The target is a Tetratrico peptide repeat group 5 domain-containing protein from Alphaproteobacteria, with this sequence: MRHDPALIVRGQLLGQIEALQAASTTLSRGALCEQLDDIRGFARRYGFDAVEGLASLLESVVAFNGHRQVALTYLSLMREAAEGDPASRESARVYLAAAALRGCR

The starting binder is an antibody Fv, with these heavy and light variable domains: VH: EVQLVQSGAEVKKPGASVKVSCKASGYISTNSDMHWVRQAPGQGLEWIGGISLFDGSTIYRRKFQGRVTMTADTSTSTVYMELSSLRSEDTAVYYCARIRSDSFAYWGQGTLVTVSS VL: DVQVTQSPSSLSASVGDRVTITCRSSQSLRRIYDINYLSWYLHKPGKAPQLLIYEASKRASGVPDRFSGSGSGTDFTLTISSLQPEDFATYYCMQSHSEPYTFGQGTKVEIK

Computed backbone of the complex, before any changes:
């Protein structure tokens, strides 16, 4: 277990998401978008497609209206997605559908 | 605010190598990639390659493969691009750029590299 | 490799004109969730390029409202609704859907 590169990458990604969850009430809108973009780029580089998409959607929501509860919902979905299969396209569709059903605002 | 400051202009002879540095003001996130783009006189922008700050992995445009080496020193927030076996057509302004949303949101000021005999 | 081609190569315009530049890709630039990885840059001699538009239609921070992007898939447009003196420059589209990232050949916008 200690030498699995996928575990190291997943751990880094989860750490970023969890740090952002903890800081989301104190960060400026600009700082939140910057950190979401860091997560998005890392997720794309290492094949976490659902996290990439959720981060992109959340960045758009933050830029547009900035609701804290919506951000926390998306960050929770991103954490769940990061814990799943990083390459699964079906997993990404499920998480996007779940995000749409939970609503915004 | 992210600022990228590049090393100064260089004049080189054909066959030599050049190493251009790009220092970020403050901390570079380990999740950010750094890229290099050049513009030769009278030409458009040309992507050279990029480097991951997480694991140091690189991707180079095929025409530069074997001649370009990108490295990073995260302790000094500095990335480097070395281009070897220089030719006159390598005369260009070389930019480092930080990728954001798969787009180049932050650019260095550019480094002119002149290759002349 | 994905090719992107701009049209026109150059144009002449006056302050206040509406300017439209197109970018066509050799393949779709959509990734997962229908995100289009096409960006637009402004470049003046002696200065670094400046990001204007990312993801085909999103305006970068600090970019004036007169700049807008549209399109999806293979066909994209940059529009400057009312050209200002500082907008005379060369404009580039870039695809970042697939490595290697590639730029269009550029569109030079000149004062009439």
């Amino acid at each position: 277990m200690r030498h699995d590169p996928a575990l190291i990458v997943r751990g880094q990604l989860l750490g970023q998401i969890e740090a952002l969850q903890a800081a989301s009430t104190t960060l400026s809108r600009g700082a939140l978008c910057e950190q979401l973009d860091d997560i998005r780029g890392f997720a794309r580089r290492y094949g976490f497609d659902a996290v990439e998409g959720l981060a992109s959607l959340l960045e758009s929501v933050v830029a547009f209206n900035g609701h804290r509860q919506v951000a926390l919902t998306y960050l929770s979905l991103m954490r769940e997605a990061a814990e799943g299969d990083p390459a699964s396209r079906e997993s990404a569709r499920v998480y996007l559908a779940a995000a749409a059903l939970r609503g915004c605002r | 605010e992210v600022q990228l400051v590049q090393s100064g202009a260089e004049v080189k002879k054909p066959g030599a190598s050049v190493k251009v540095s790009c220092k970020a003001s403050g901390y570079i996130s380990t999740n950010s990639d750094m890229h290099w783009v050049r513009q030769a006189p009278g030409q458009g922008l040309e992507w050279i390659g990029g480097i991951s700050l997480f694991d140091g992995s690189t991707i180079y445009r095929r025409k530069f493969q074997g001649r370009v080496t990108m490295t990073a020193d995260t302790s000094t927030s500095t990335v480097y691009m070395e281009l070897s076996s220089l030719r006159s057509e390598d005369t260009a302004v070389y930019y480092c750029a930080r990728i954001r949303s798969d787009s180049f949101a932050y650019w260095g000021q550019g480094t002119l590299v002149t290759v002349s005999s | 490799d994905v090719q992107v081609t701009q049209s026109p190569s150059s144009l002449s315009a006056s302050v206040g004109d509406r300017v439209t530049i197109t970018c066509r890709s050799s393949q779709s630039l959509r990734r997962i969730y229908d995100i289009n990885y096409l960006s637009w840059y402004l470049h003046k001699p002696g200065k670094a390029p400046q990001l204007l538009i990312y993801e085909a239609s999103k305006r970068a921070s600090g970019v004036p409202d007169r700049f807008s992007g549209s399109g999806s898939g293979t066909d994209f447009t940059l529009t400057i609704s009312s050209l200002q003196p500082e907008d005379f420059a060369t404009y580039y589209c870039m695809q970042s859907h697939s490595e290697p990232y590639t730029f269009g050949q550029g569109t030079k916008v000149e004062i009439k």

The site lies on the target's helices. Arg40, Gly41, Arg44 and Arg45 form a largely basic stretch, accompanied by the acidic Glu34, Asp37, Asp38, Glu52 and Glu59, while Val9, Phe42 and Tyr46 offer a more hydrophobic surface. Binder residues carry H: or L: for the heavy or light chain, target residues have no prefix, and numbering is sequential along each chain. All structures here are computed models, and every outcome is a prediction drawn from them rather than a measurement. Each design is built on the current lead and compared with it, beginning with the starting Fv.

What happens when H:N31G removes a side chain from CDR-H1? The substitution is predicted to be neutral. H:Asn31 lies against Phe42 and hydrogen-bonds to Gln16, with a backbone hydrogen bond to Arg45, whereas glycine only grazes Phe42. These contacts appear dispensable, and the current lead stays.

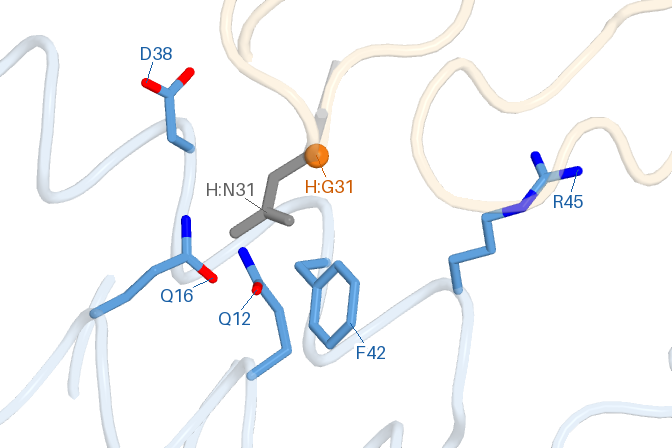
H:N31G is shown with Gln16, Phe42 and Arg45, with the old side chain gray, the new one orange and target residues blue. The close-ups each come from a single predicted structure, whose polar contacts are dashed; some don't hold up in repeat predictions, and the text doesn't count them.

How does H:S29A/H:R100N fare? It too is predicted to be neutral and is set aside. Alanine gives up a faint contact with Asp38. In CDR-H3, asparagine still rests on Asp37 but lacks the arginine's salt bridges to Glu34 and Asp37. New contacts elsewhere, including a salt bridge from L:Arg31 to Asp49, may compensate.

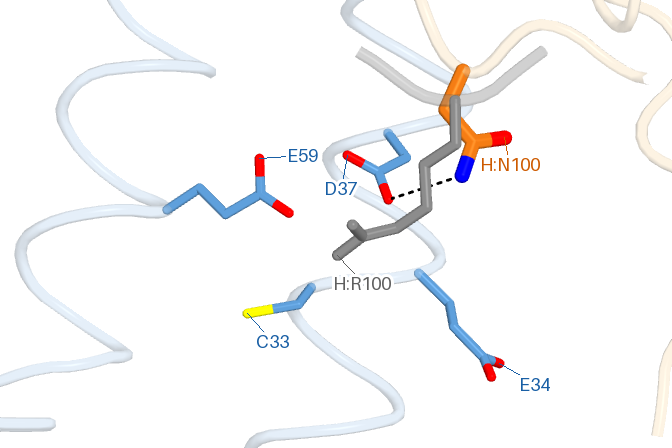
H:R100N is shown with Glu34, Asp37 and Glu59.

Does the framework substitution L:Y54E matter? The prediction is neutral, so tyrosine stays. Neither side chain keeps a steady hold on the target, which probably explains the tolerance. Elsewhere, H:Tyr106 gains a hydrogen bond to Glu34 while H:Arg100 loses its salt bridge to Asp37.

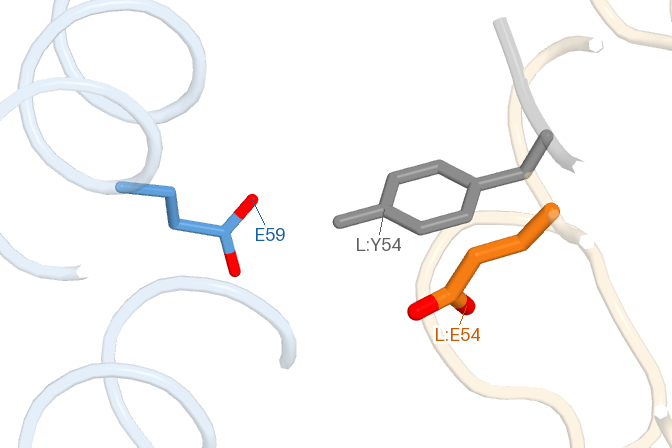
L:Y54E is shown with Glu59.

What about H:R100N/L:R31K? This pair is predicted to be neutral and is not kept. H:Asn100 hydrogen-bonds to Asp37 in place of the arginine's salt bridges. In CDR-L1, lysine preserves the positive charge of L:Arg31 and remains near the like-charged Arg44, yet loses the salt bridge to Glu52. Keeping a charge does not guarantee keeping its partner.

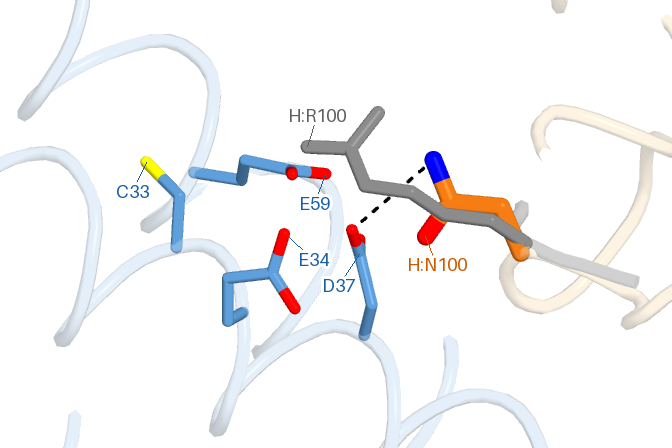
H:R100N appears beside Cys33, Glu34, Asp37 and Glu59.

And what does H:R100N do alone? Its predicted effect is neutral, leaving the current lead in place. The salt bridges to Glu34 and Asp37 go, as does hydrogen bonding between H:Ser101 and Asp37, while that serine settles against Arg40. Charged groups must shed water to pair up, so the arginine's bridges may bring little net gain.

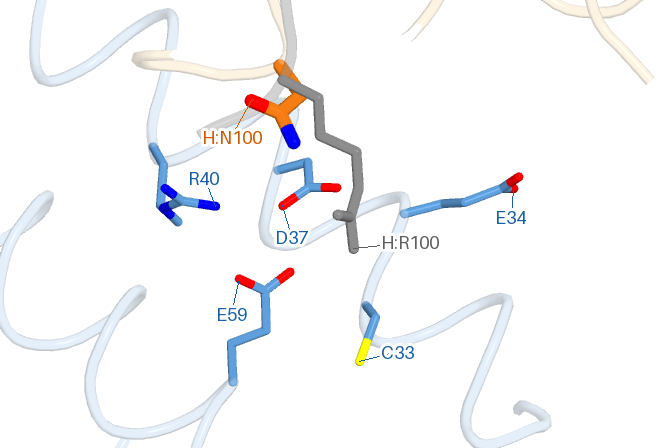
H:R100N is drawn with Glu34, Asp37, Arg40 and Glu59.

What follows when L:R31S puts a small polar residue in CDR-L1? The change is predicted to be neutral and is not carried forward. Serine makes no lasting target contact, giving up both the salt bridge to Glu52 and the packing against Arg44. It also removes a positive charge from beside Arg44, so lost attraction and relieved repulsion may roughly cancel.

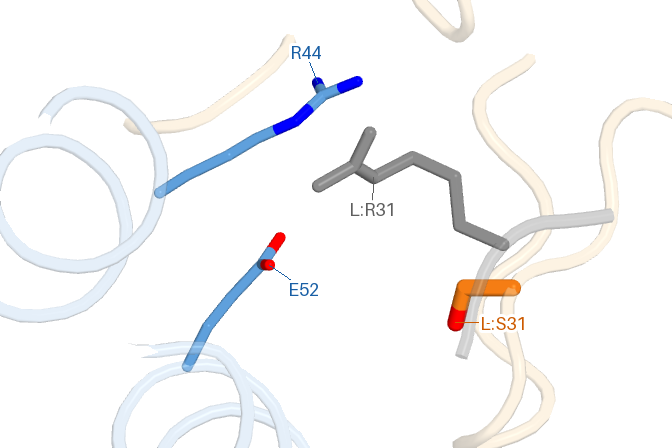
L:R31S is shown with Arg44 and Glu52.

How does L:K58N in CDR-L2 compare? It comes out as neutral in the prediction, and lysine stays. L:Lys58 hydrogen-bonds to Ser60, while the shorter asparagine finds no steady partner on the target. That bond seems to contribute little.

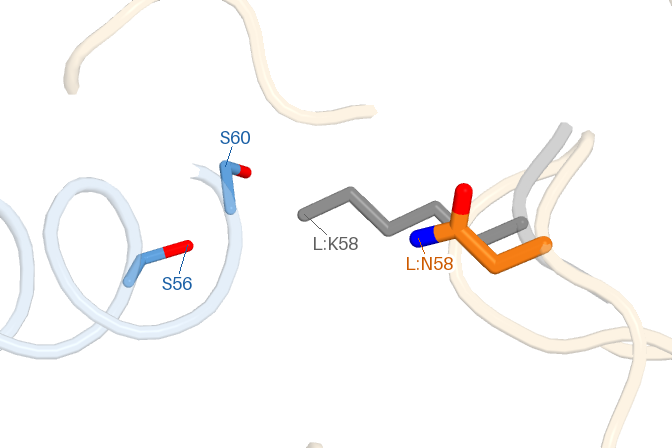
L:K58N is shown with Ser56 and Ser60.

What is the effect of removing a CDR-H1 charge with H:D33A? A neutral outcome is predicted, and the current lead is unchanged. The aspartate's salt bridge to Arg45 gives way to a glancing contact, and H:Ser52 also stops leaning on Arg45. The contacts alone do not explain why these losses are tolerated.

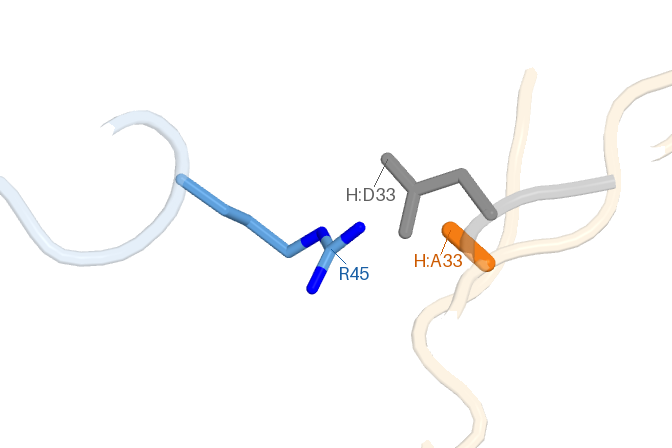
H:D33A is shown with Arg45.

What if L:R31Y brings an aromatic ring into CDR-L1? This is predicted to be deleterious, so arginine is retained. Tyrosine leaves Arg44 and Glu52 to lie against Asp49 and hydrogen-bond with it. Meanwhile H:Arg100 loses its bridge to Glu34, H:Ser101 loses its backbone hydrogen bond to Asp37, and L:Glu55 comes near the like-charged Glu59. Lysine and serine both gave up the Glu52 bridge without penalty, so the likelier cause is that accommodating the ring disturbs the wider interface.

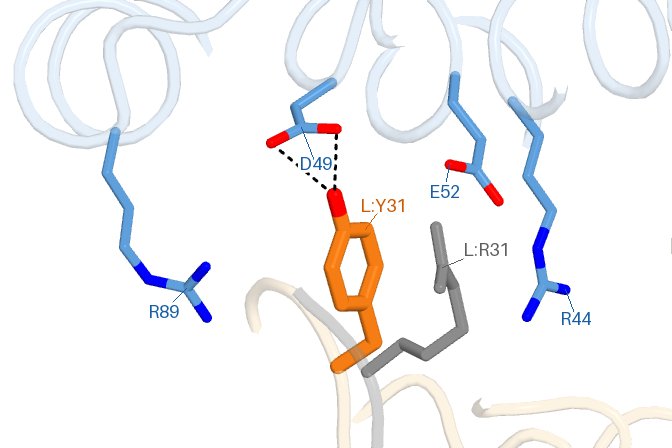
L:R31Y is shown with Arg44, Asp49, Glu52 and Arg89.

Where does L:I35L/L:K58Q land? The pair is predicted to be neutral and is left behind. Leucine sits more fully against Ser56 than isoleucine, which only brushes Ser56 and Arg40. Glutamine, like asparagine before it, loses the hydrogen bond to Ser60. Both look like minor adjustments.

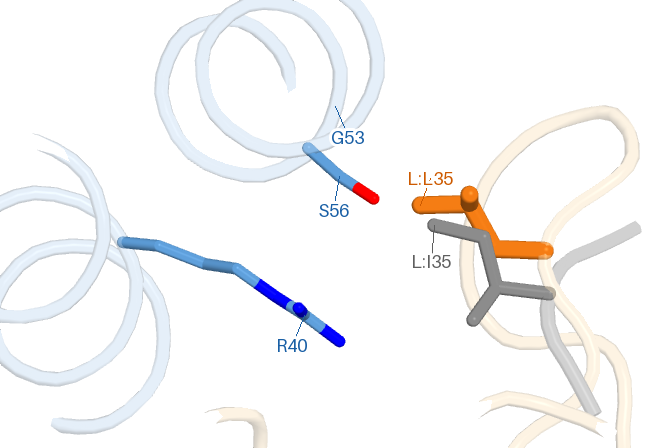
L:I35L is shown with Arg40, Gly53 and Ser56.

What comes of H:S29K/L:R31Y? The combination is predicted to be deleterious, and the starting Fv remains the current lead. H:Lys29 turns a marginal contact with Asp38 into a salt bridge. L:Tyr31 exchanges Arg44 and Glu52 for Asp49 and Arg89, hydrogen-bonding to the latter, and H:Asp102 loses its packing and salt bridge with Arg44. Tyrosine is the probable culprit, given its result alone, although the lysine's own effect is not isolated.

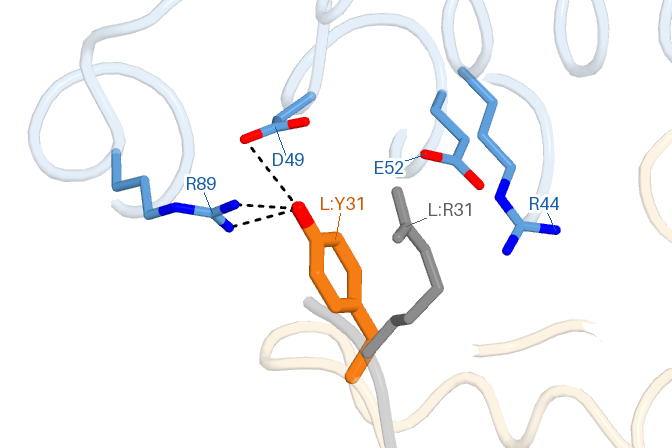
L:R31Y appears among Arg44, Asp49, Glu52 and Arg89.

What happens when H:D102F replaces an acid with an aromatic ring in CDR-H3? The substitution is predicted to be beneficial, and this design becomes the current lead. H:Asp102 forms a salt bridge with Arg44 but also sits close to the negative Glu52. Phenylalanine instead lies across Arg40, Gly41 and Arg44. Glycine leaves room on a helix surface, and arginines can line that space with their hydrocarbon stems and flat guanidinium groups. Filling it, while removing the repulsion from Glu52, plausibly outweighs losing the salt bridge and the backbone hydrogen bond between L:His97 and Arg44.

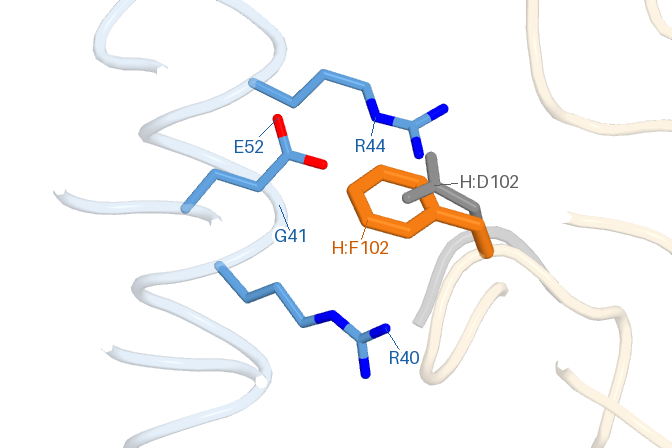
H:D102F is shown with Arg40, Gly41, Arg44 and Glu52.

With H:Phe102 in place, what does the neighboring H:S101H do? It is predicted to be beneficial and joins the current lead. In this background serine hydrogen-bonds to Asp37 and Arg40. Histidine gives up those side-chain bonds but keeps the backbone bond to Asp37, rests against that residue and reaches Glu59 with a new hydrogen bond. Spanning these acidic residues may be what helps, though contacts also shift elsewhere: H:Phe54 gains Val9, for example, and L:Tyr37 loses its hydrogen bond to Glu52.

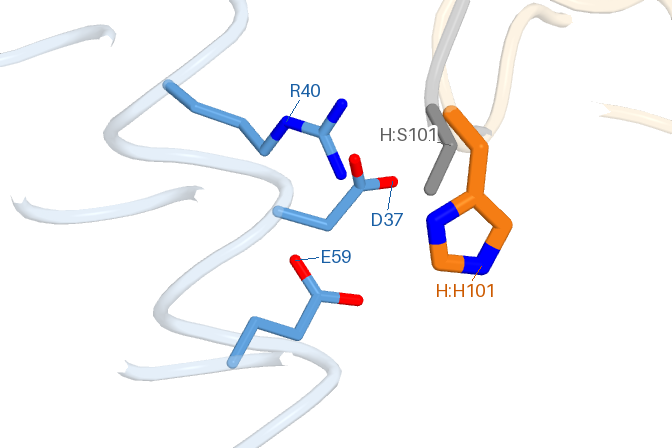
H:S101H is shown with Asp37, Arg40 and Glu59.

How does the light-chain pair L:Y37L/L:S98R perform? The predicted effect is beneficial, and both substitutions pass into the current lead. L:Tyr37 presses against Arg44, whereas leucine only skims Arg40 and Arg44. In CDR-L3, L:Arg98 just reaches Arg44, where serine had no stable contact. L:His97 regains its backbone hydrogen bond to Arg44, and L:Arg31 stops packing there. Less crowding around Arg44 is one possible reading, but such slight direct contacts explain little, and neither substitution can be credited alone.

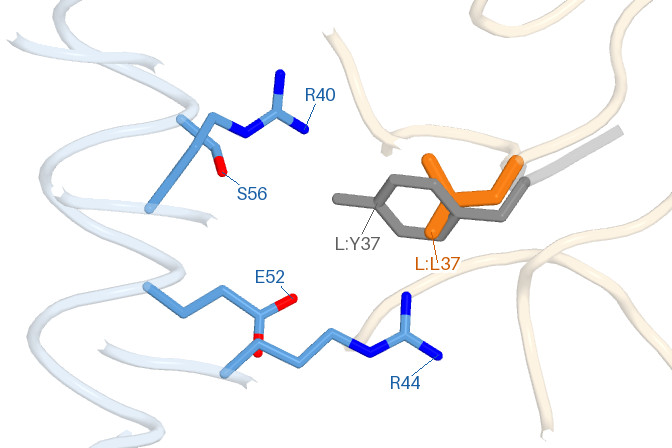
L:Y37L is shown with Arg40, Arg44, Glu52 and Ser56.

What if H:H101S now restores the serine? The reversal is predicted to be neutral, so histidine stays. Serine keeps the backbone bond to Asp37 and adds a side-chain bond to it, replacing the histidine's packing and its link to Glu59. The earlier advantage of histidine may therefore depend on the surrounding residues, although the contacts do not show why.

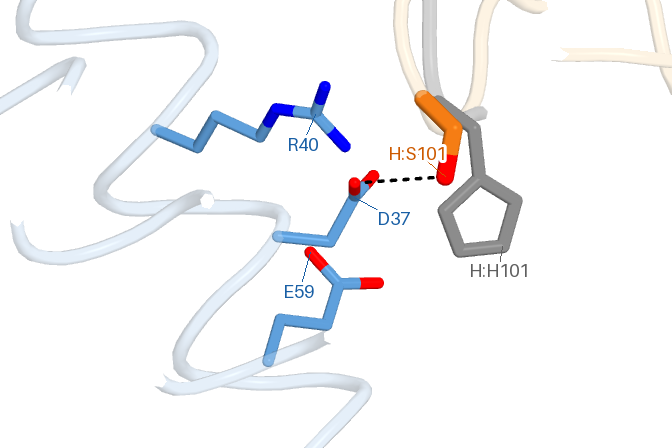
H:H101S is shown with Asp37, Arg40 and Glu59.

What is the result of H:F102D/L:Y33F? Together they are predicted to be deleterious, and neither is kept. H:Asp102 forms salt bridges with Arg40 and Arg44, but leaves Gly41 uncovered and again approaches Glu52, while L:Glu55 loses its bridge to Arg40. Without the tyrosine hydroxyl, L:Phe33 cannot hydrogen-bond to Glu52, and it shifts from Ser56 and Leu57 toward Asp49 and Leu96. The earlier result for H:D102F suggests that losing that ring is costly, though L:Y33F may contribute too.

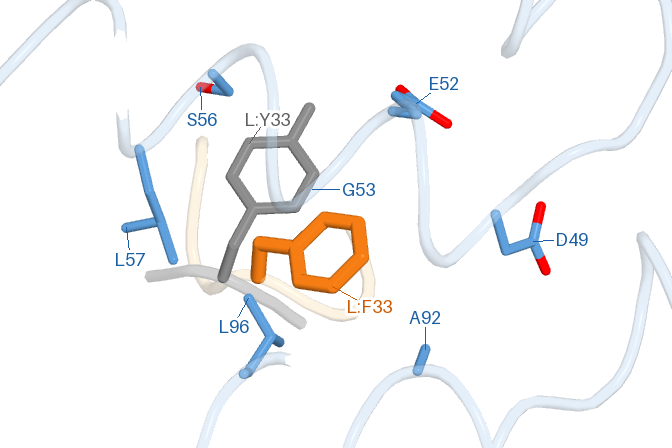
L:Y33F is shown with Asp49, Glu52, Gly53, Ser56, Leu57 and Leu96.

The best design overall carries H:S101H/H:D102F/L:Y37L/L:S98R. It is predicted to be far better than the start, and its interface is modeled with confidence. Its sequence is: VH: EVQLVQSGAEVKKPGASVKVSCKASGYISTNSDMHWVRQAPGQGLEWIGGISLFDGSTIYRRKFQGRVTMTADTSTSTVYMELSSLRSEDTAVYYCARIRHFSFAYWGQGTLVTVSS VL: DVQVTQSPSSLSASVGDRVTITCRSSQSLRRIYDINLLSWYLHKPGKAPQLLIYEASKRASGVPDRFSGSGSGTDFTLTISSLQPEDFATYYCMQSHREPYTFGQGTKVEIK

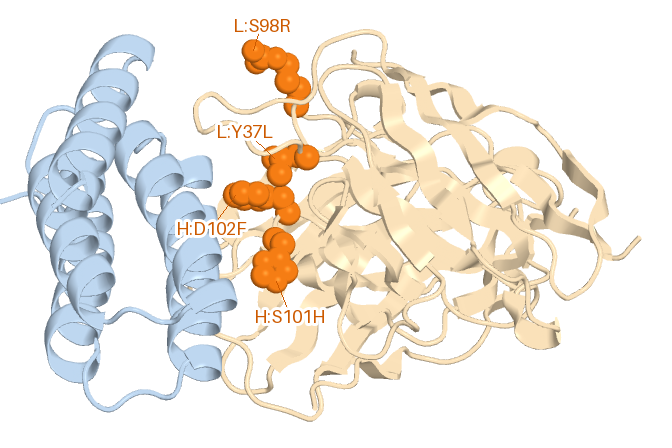
The whole final complex is shown with the target pale blue, the binder pale orange and the side chains that differ from the start as orange spheres.

What, then, does this target want from a binder? Most clearly, the predictions favor an aromatic ring at H:102, lying over Arg40, Gly41 and Arg44. Beside it, they favor a residue at H:101 that hydrogen-bonds to Asp37, with histidine ahead of serine in one background and level with it in another. They also favor L:Leu37 and L:Arg98 as a pair, in a complex where L:Ser96 and L:His97 hold Arg44 through backbone hydrogen bonds.

Other aromatic residues carry the flanks of the modeled interface. H:Phe54 covers Ile8, Val9, Gln12, Phe42 and Tyr46, and L:Tyr33 lies along Gly53, Ser56 and Leu57 while hydrogen-bonding to Glu52, though neither is varied alone. The polar contacts of H:Asn31, H:Asp33, H:Arg100 and L:Lys58 appear replaceable, at least in the starting background, where L:31 likewise accepts arginine, lysine or serine. The predictions argue against tyrosine at L:31 and against aspartate at H:102, where covering the surface between the target's arginines is favored over pairing with their charges.